Designing a minibinder against YacB

The target, YacB from Pseudomonadota: MIELFWTPEAIQDRDDIYDYIEADNPVAALDLDELFEEKAALLVDHPSLGRVGRVAGTCELVAHRSYLLIYDVAGDLVRVLNVVHTSRQWPPVRE

The starting binder, 65 residues long: NIEEIIDFIAEKAEKIEDKKIQKHIKRMVKALKEEGIDDPDLFERLIKRIERILERNGLLYLLFQ

Co-folded model of the target and the binder:
């Protein structure tokens, strides 16, 4: 049985996205956050649903026209690592 | 009633020490007060999200006092 895990960073991404949208539209912020949860839940039954990710060892699921779920699969565990806007650089620039 | 639930959550939010978490909860309390009283679907969805945030941060106990 595959289990779904949200890393602390992925949770932070969700909360940051929620806050950004909620400032203008609380309903839209809820809709999107619930969509992330719904799409990630599909990975329990379909861990290969996403495409091969830009970071080695990861996959990317298009959860929304503007957002990707970055995840990996290790045995019976699916880990959502980040939620990223499609227009942002991924992986991020390191200094 | 709905207003009492909202007031209860608002009171508990003031006790949250992590200011980032507190800010999240207070924004949702504001939405509950302004729109949630007359929109049962929005009310339920906001309450569910508040519970999730509290639970993942070990703060769900605040709702049982």

The site is a helical surface where the target's acidic Asp15, Asp19, Glu22, Asp31, Asp33 and Glu34 lie among the less polar Ile11, Tyr18, Pro26, Val27 and Leu30. The binder meets it with helices 2 and 3, and every mutation is made in the binder. All structures and outcomes here are computed predictions, not laboratory measurements.

Step 1. Problem: True or false: mutating lysine 20 to methionine, leucine 42 to glutamate and leucine 46 to lysine favors binding? Solution: False; predicted binding is far weaker, and the starting design stays. Binder Leu46 rests against target Leu30, Leu42 grazes the same patch, and Lys20 hydrogen-bonds to target Gln12. The variant has no reliable pose, possibly because charges suit that nonpolar patch poorly.

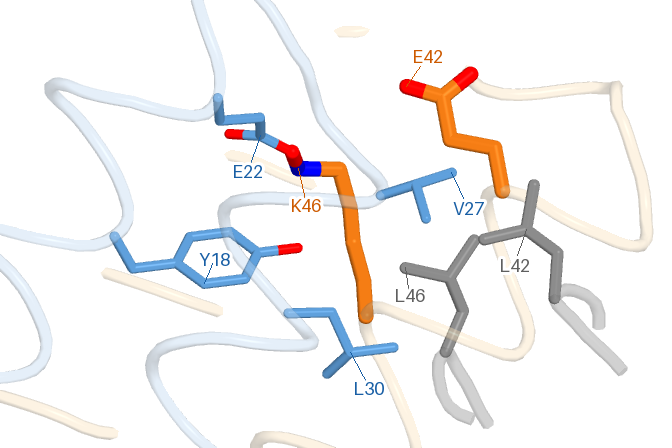
Leucine 46 to lysine and leucine 42 to glutamate near target Val27 and Leu30, with old side chains gray, new ones orange and target residues blue. In every panel, a dashed line is a polar contact in that particular model; the text goes by what most predictions agree on, which may be fewer bonds.

Step 2. Problem: What do lysine 20 to threonine, arginine 27 to lysine and arginine 45 to tryptophan do to affinity? Solution: They lower predicted affinity sharply, leaving the binder's placement uncertain. Binder Arg45 forms salt bridges with target Asp31 and Glu34, which tryptophan cannot do. Disturbing the links from Lys20 to target Gln12 and from Arg27 to target Asp19 may also contribute.

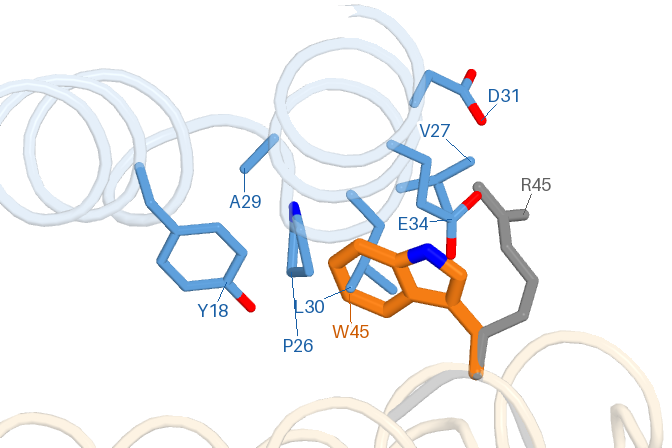
Arginine 45 to tryptophan, laid onto the earlier pose, near target Leu30, Asp31 and Glu34.

Step 3. Problem: Do arginine 45 to tyrosine and arginine 56 to leucine affect binding? Solution: They seem to: modelled binding weakens greatly, and no convincing pose emerges. Binder Arg56 lies against target Ile11 and pairs with target Asp15. Both mutations remove a positive charge facing an acid, a plausible cost on this surface.

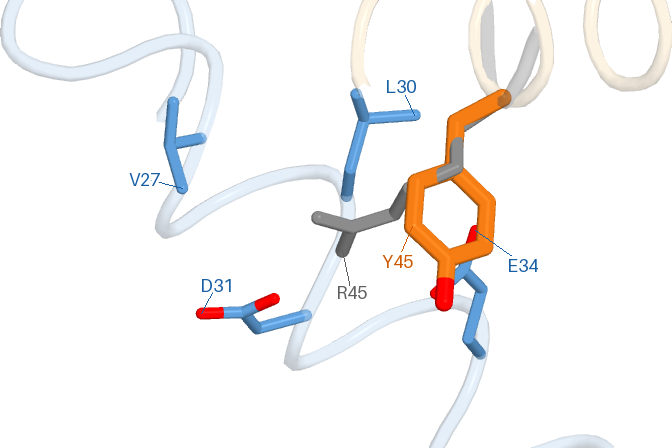
Arginine 45 to tyrosine, laid onto the earlier pose, near target Asp31 and Glu34.

Step 4. Problem: Could you check whether methionine 28 to valine with leucine 46 to tyrosine makes a better binder? Solution: No, they are predicted to be on par, so the starting design stays. Val28 keeps the contact with target Tyr18, Tyr46 keeps that with target Leu30, and binder Leu42 now meets target Val27. Both positions appear to tolerate some change in size.

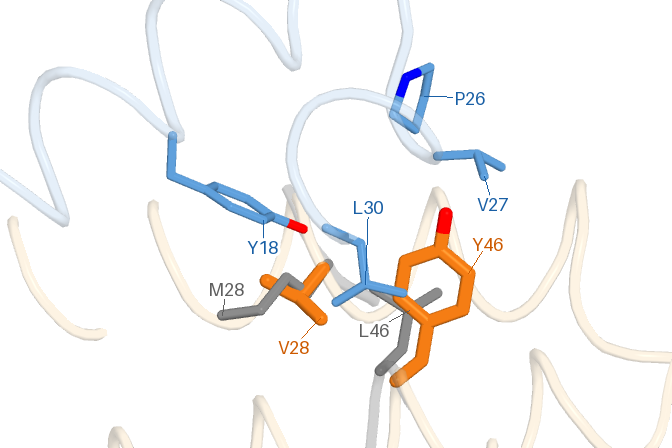
Leucine 46 to tyrosine and methionine 28 to valine near target Tyr18 and Leu30.

Step 5. Problem: Is the variant with lysine 20 to arginine and arginine 52 to leucine a stronger binder? Solution: No, it is predicted to be weaker. Binder Arg52 sits near target Arg14, so removing its charge might relieve repulsion, and arginine at 20 could still hydrogen-bond to target Gln12. The variant cannot be placed reliably, and the contacts do not explain the loss.

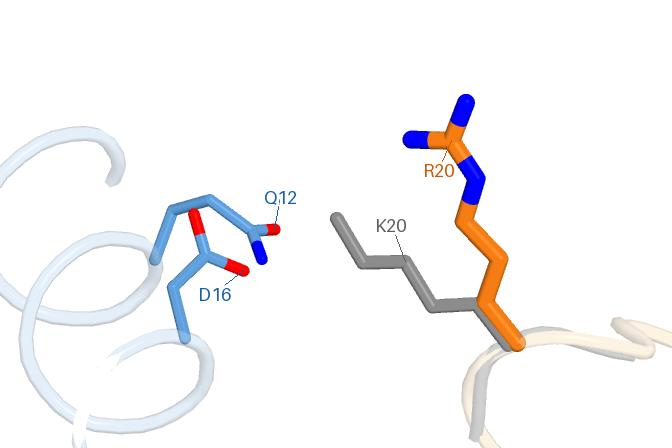
Lysine 20 to arginine, laid onto the earlier pose, near target Gln12 and Asp16.

Step 6. Problem: Would the variant with methionine 28 to isoleucine and arginine 49 to glutamate bind better or worse than the best design so far? Solution: Worse, by prediction, with no dependable pose. Binder Arg49 bridges target Asp15 and Asp33 while lying against target Tyr18 and Leu30. Those acids would probably repel glutamate, though the change at 28, also against target Tyr18, may share the blame.

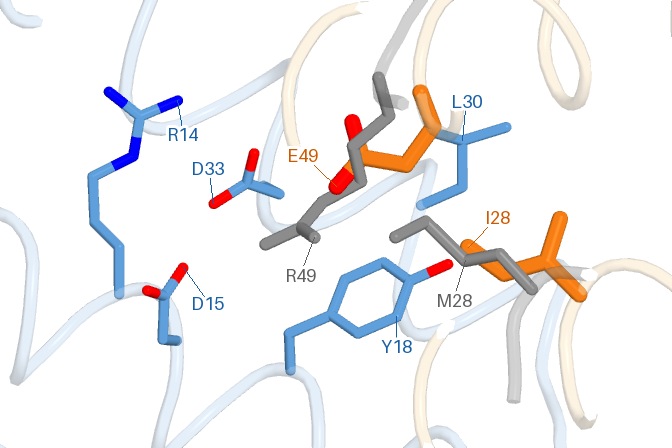
Arginine 49 to glutamate and methionine 28 to isoleucine near target Asp15, Tyr18 and Asp33.

Step 7. Problem: True or false: isoleucine 2 to arginine, histidine 24 to serine and aspartate 41 to glutamate favor binding? Solution: False; predicted binding is about the same, and the mutations are dropped. Positions 2 and 41 make no lasting target contact. His24 lies against target Asp15 and hydrogen-bonds to target Asp19, whereas Ser24 only brushes the latter, so the histidine's contacts seem dispensable.

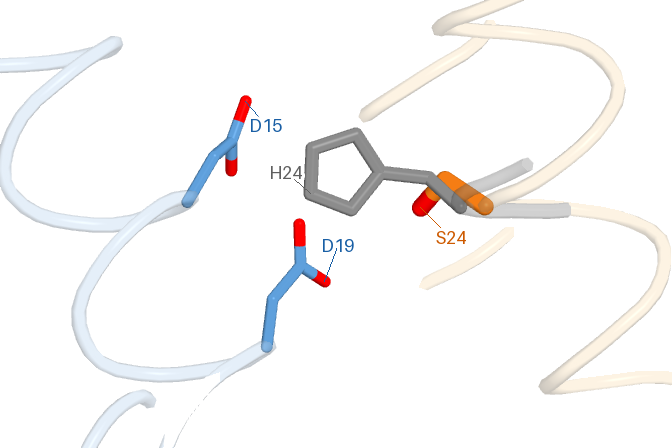
Histidine 24 to serine near target Asp15 and Asp19.

Step 8. Problem: What do arginine 27 to tyrosine and methionine 28 to tyrosine do to affinity? Solution: They lower computed affinity greatly and leave the pose unresolved. Tyr27 cannot replace the salt bridge to target Asp19, and a rigid ring at 28 may crowd target Tyr18, where flexible methionine fits.

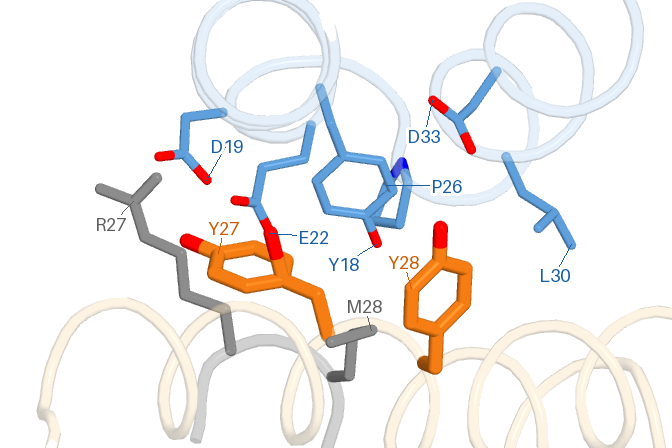
Arginine 27 and methionine 28, each to tyrosine, near target Tyr18, Asp19 and Glu22.

Step 9. Problem: Do lysine 20 to methionine, arginine 45 to lysine and arginine 56 to alanine affect binding? Solution: They seem to: predicted binding falls steeply, with no trustworthy pose. Met20 and Ala56 give up polar links to target Gln12 and Asp15, respectively. Lys45 stays positive, but may span target Asp31 and Glu34 less well than arginine's broad tip.

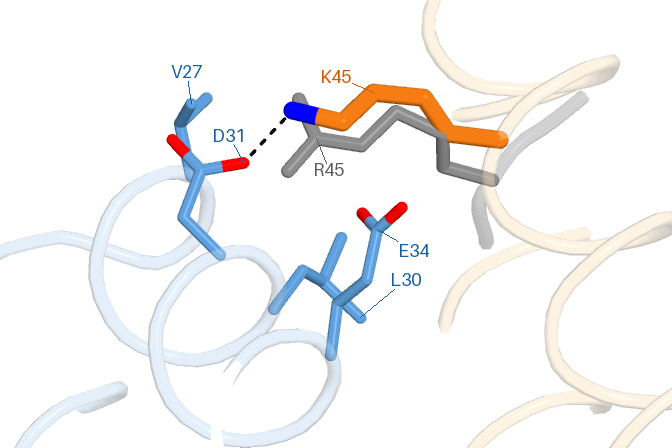
Arginine 45 to lysine near target Leu30, Asp31 and Glu34.

Step 10. Problem: Could you check whether asparagine 1 to serine with histidine 24 to serine beats the best design so far? Solution: No, their predicted binding is on par, and the starting design stays. Position 1 has no steady target contact, and Ser24 again trades the histidine's contacts for a light touch on target Asp19, at no apparent cost.

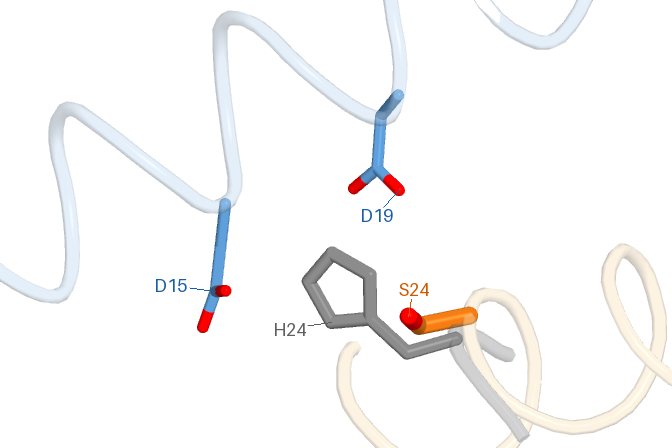
Histidine 24 to serine beside target Asp15 and Asp19.

Step 11. Problem: Is the variant with histidine 24 to serine and arginine 52 to tyrosine a stronger binder? Solution: Yes, it is predicted to be far stronger and becomes the best design so far. Where Arg52 sits near the like-charged target Arg14, Tyr52 lies against target Asp15 and hydrogen-bonds to it. The pose shifts: Ser24 hydrogen-bonds to target Glu22, binder Arg27 leaves target Asp19 for Glu22 and Ala23, and binder Leu42 settles on target Val27. Binder Lys20 loses its bond to target Gln12, and Met28 its packing against target Tyr18. Since Ser24 appears neutral in steps 7 and 10, Tyr52 is the likelier cause, though the two may cooperate.

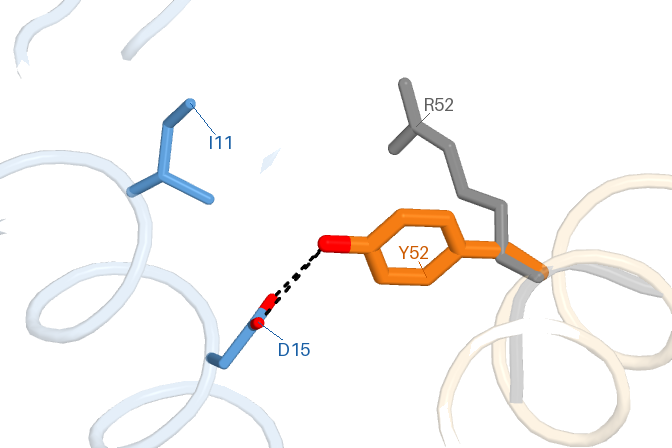
Arginine 52 to tyrosine near target Ile11 and Asp15, with the old binder laid onto the new pose.

Step 12. Problem: Would the variant with serine 24 to asparagine, methionine 28 to tryptophan and arginine 45 to threonine bind the target better or worse than the best design so far? Solution: Far worse in the prediction, with no clear pose. Short, neutral threonine cannot reproduce Arg45's salt bridges to target Asp31 and Glu34. Asn24 may also disturb the hydrogen bond to target Glu22, and Trp28 may crowd a spot that methionine only skims.

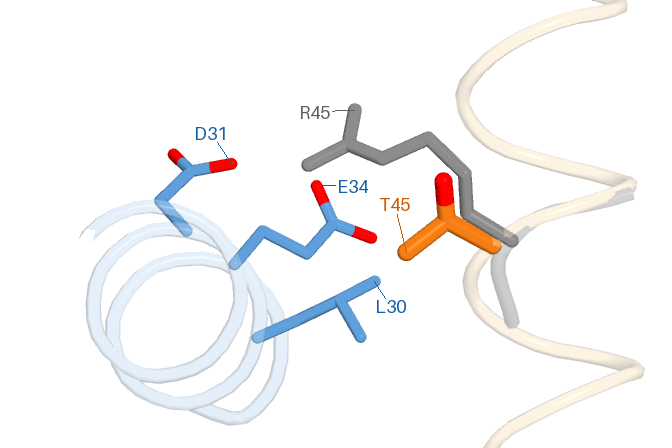
Arginine 45 to threonine, laid onto the earlier pose, near target Leu30, Asp31 and Glu34.

Step 13. Problem: True or false: asparagine 1 to serine, arginine 27 to leucine and methionine 28 to leucine favor binding? Solution: True; predicted binding improves, and all three carry forward. Leu27 rests against target Glu22, replacing arginine's polar bonds to that residue and its contact with target Ala23. Leu28, like methionine, only grazes target Tyr18, Glu22 and Pro26, and Ser1 makes no steady contact. The contacts do not explain the gain, though leucine's tendency to form helices might help.

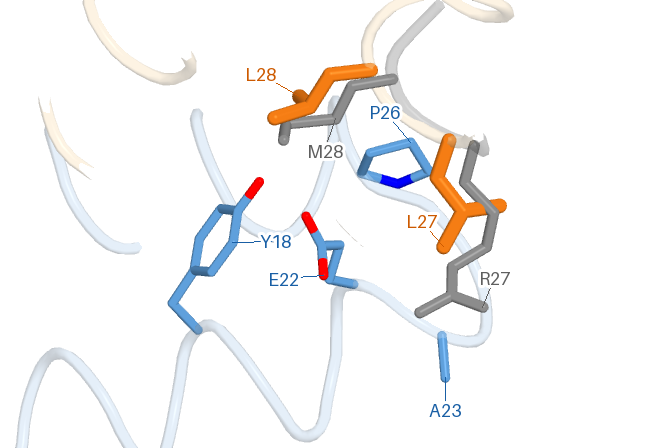
Arginine 27 and methionine 28, each to leucine, near target Tyr18, Glu22, Ala23 and Pro26.

Step 14. Problem: What do glutamate 35 to methionine and leucine 42 to valine do to affinity? Solution: They lower predicted affinity. Met35 leans on target Val27, which glutamate hardly reaches, but the shorter Val42 loses that residue, and binder Arg45 stops packing against target Leu30. The new contact apparently fails to offset these losses.

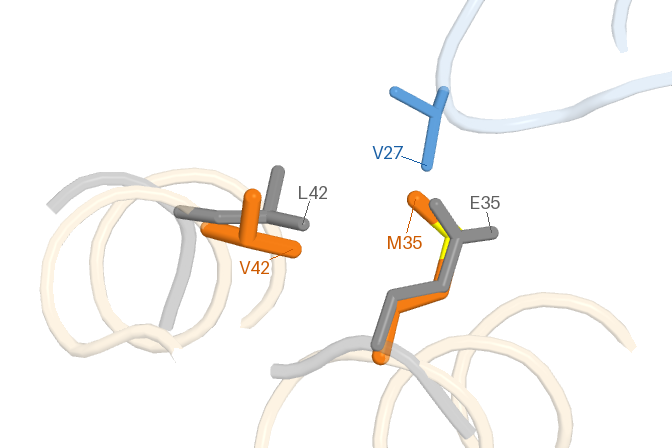
Glutamate 35 to methionine and leucine 42 to valine near target Val27.

Step 15. Problem: Do lysine 20 to serine and tyrosine 52 to arginine affect binding? Solution: They seem to: modelled binding weakens. Arg52 forms a salt bridge with target Asp15, but gives up tyrosine's packing there and returns a positive charge beside target Arg14. Position 20 has no steady contact either way, which points to the loss of Tyr52.

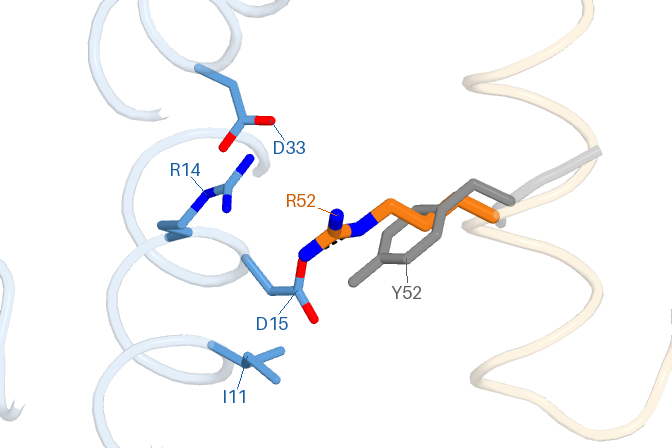
Tyrosine 52 to arginine near target Arg14 and Asp15.

Step 16. Problem: Could you check whether serine 24 to glutamine with leucine 42 to phenylalanine makes a better binder? Solution: No, it is predicted to be far poorer and cannot be positioned with confidence. Both side chains grow, so Gln24 may be too long for serine's hydrogen bond to target Glu22, and Phe42 too bulky for leucine's place against target Val27.

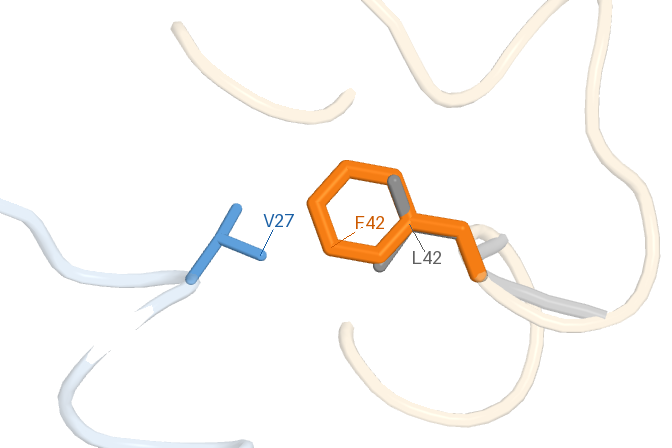
Leucine 42 to phenylalanine, laid onto the earlier pose, near target Val27.

Step 17. Problem: Is the variant with glutamate 35 to isoleucine, tyrosine 52 to lysine and isoleucine 53 to valine a stronger binder? Solution: No, it is predicted to be far weaker. Lys52 loses tyrosine's contacts with target Asp15 and sits near target Arg14, probably meeting repulsion. Position 35 also loses its faint contact with target Val27, position 53 those with target Tyr18 and Glu22, and binder Arg45 its packing against target Glu34.

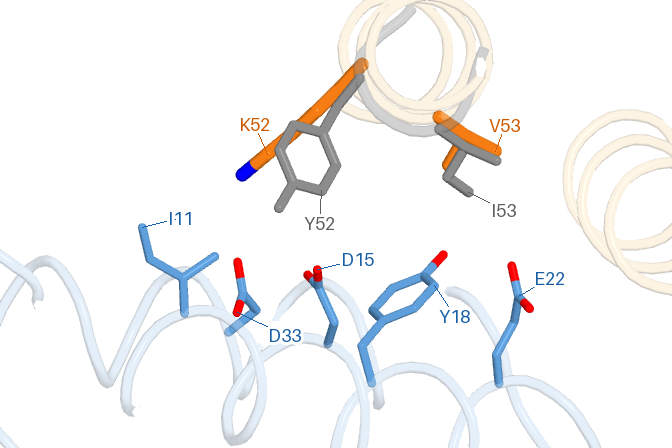
Tyrosine 52 to lysine and isoleucine 53 to valine near target Asp15, Tyr18 and Glu22.

The best design overall comes from step 13: SIEEIIDFIAEKAEKIEDKKIQKSIKLLVKALKEEGIDDPDLFERLIKRIEYILERNGLLYLLFQ

It differs from the start at Ser1, Ser24, Leu27, Leu28 and Tyr52, and is predicted to bind far better, with a confidently modelled interface.

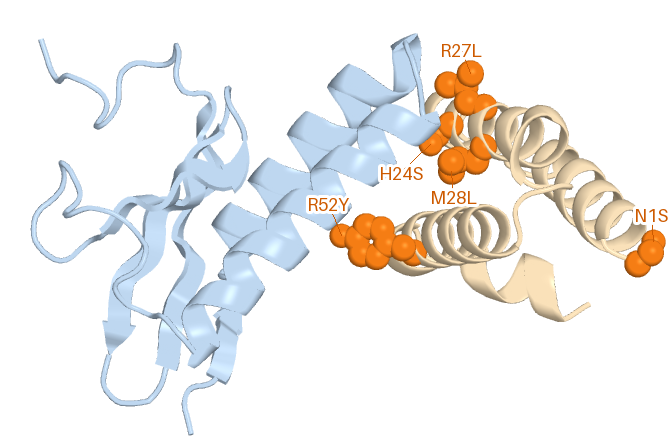
The final complex, with the target pale blue, the binder pale orange and side chains that differ from the start as orange spheres.

The predictions favor a binder whose helix 3 offers arginines to the target's acids: Arg45 to target Asp31 and Glu34, Arg49 to target Asp33, and Arg56 to target Asp15. Each supplies packing as well as charge. Position 52, near target Arg14, favors tyrosine, which both rests on target Asp15 and hydrogen-bonds to it. Binder Leu42 and Leu46 cover target Val27 and Leu30, with tyrosine also tolerated at 46 in the starting design. On helix 2, small Ser24 and nonpolar Leu27 meet target Glu22, while position 28 suits a moderate nonpolar side chain.

Because the mutations come in groups, individual effects remain inferences. With that caution, the predictions disfavor replacing the arginines at 45, 49 and 56, a positive charge at 52, charges at 42 and 46, resizing Leu42, lengthening Ser24, and aromatic rings at 28.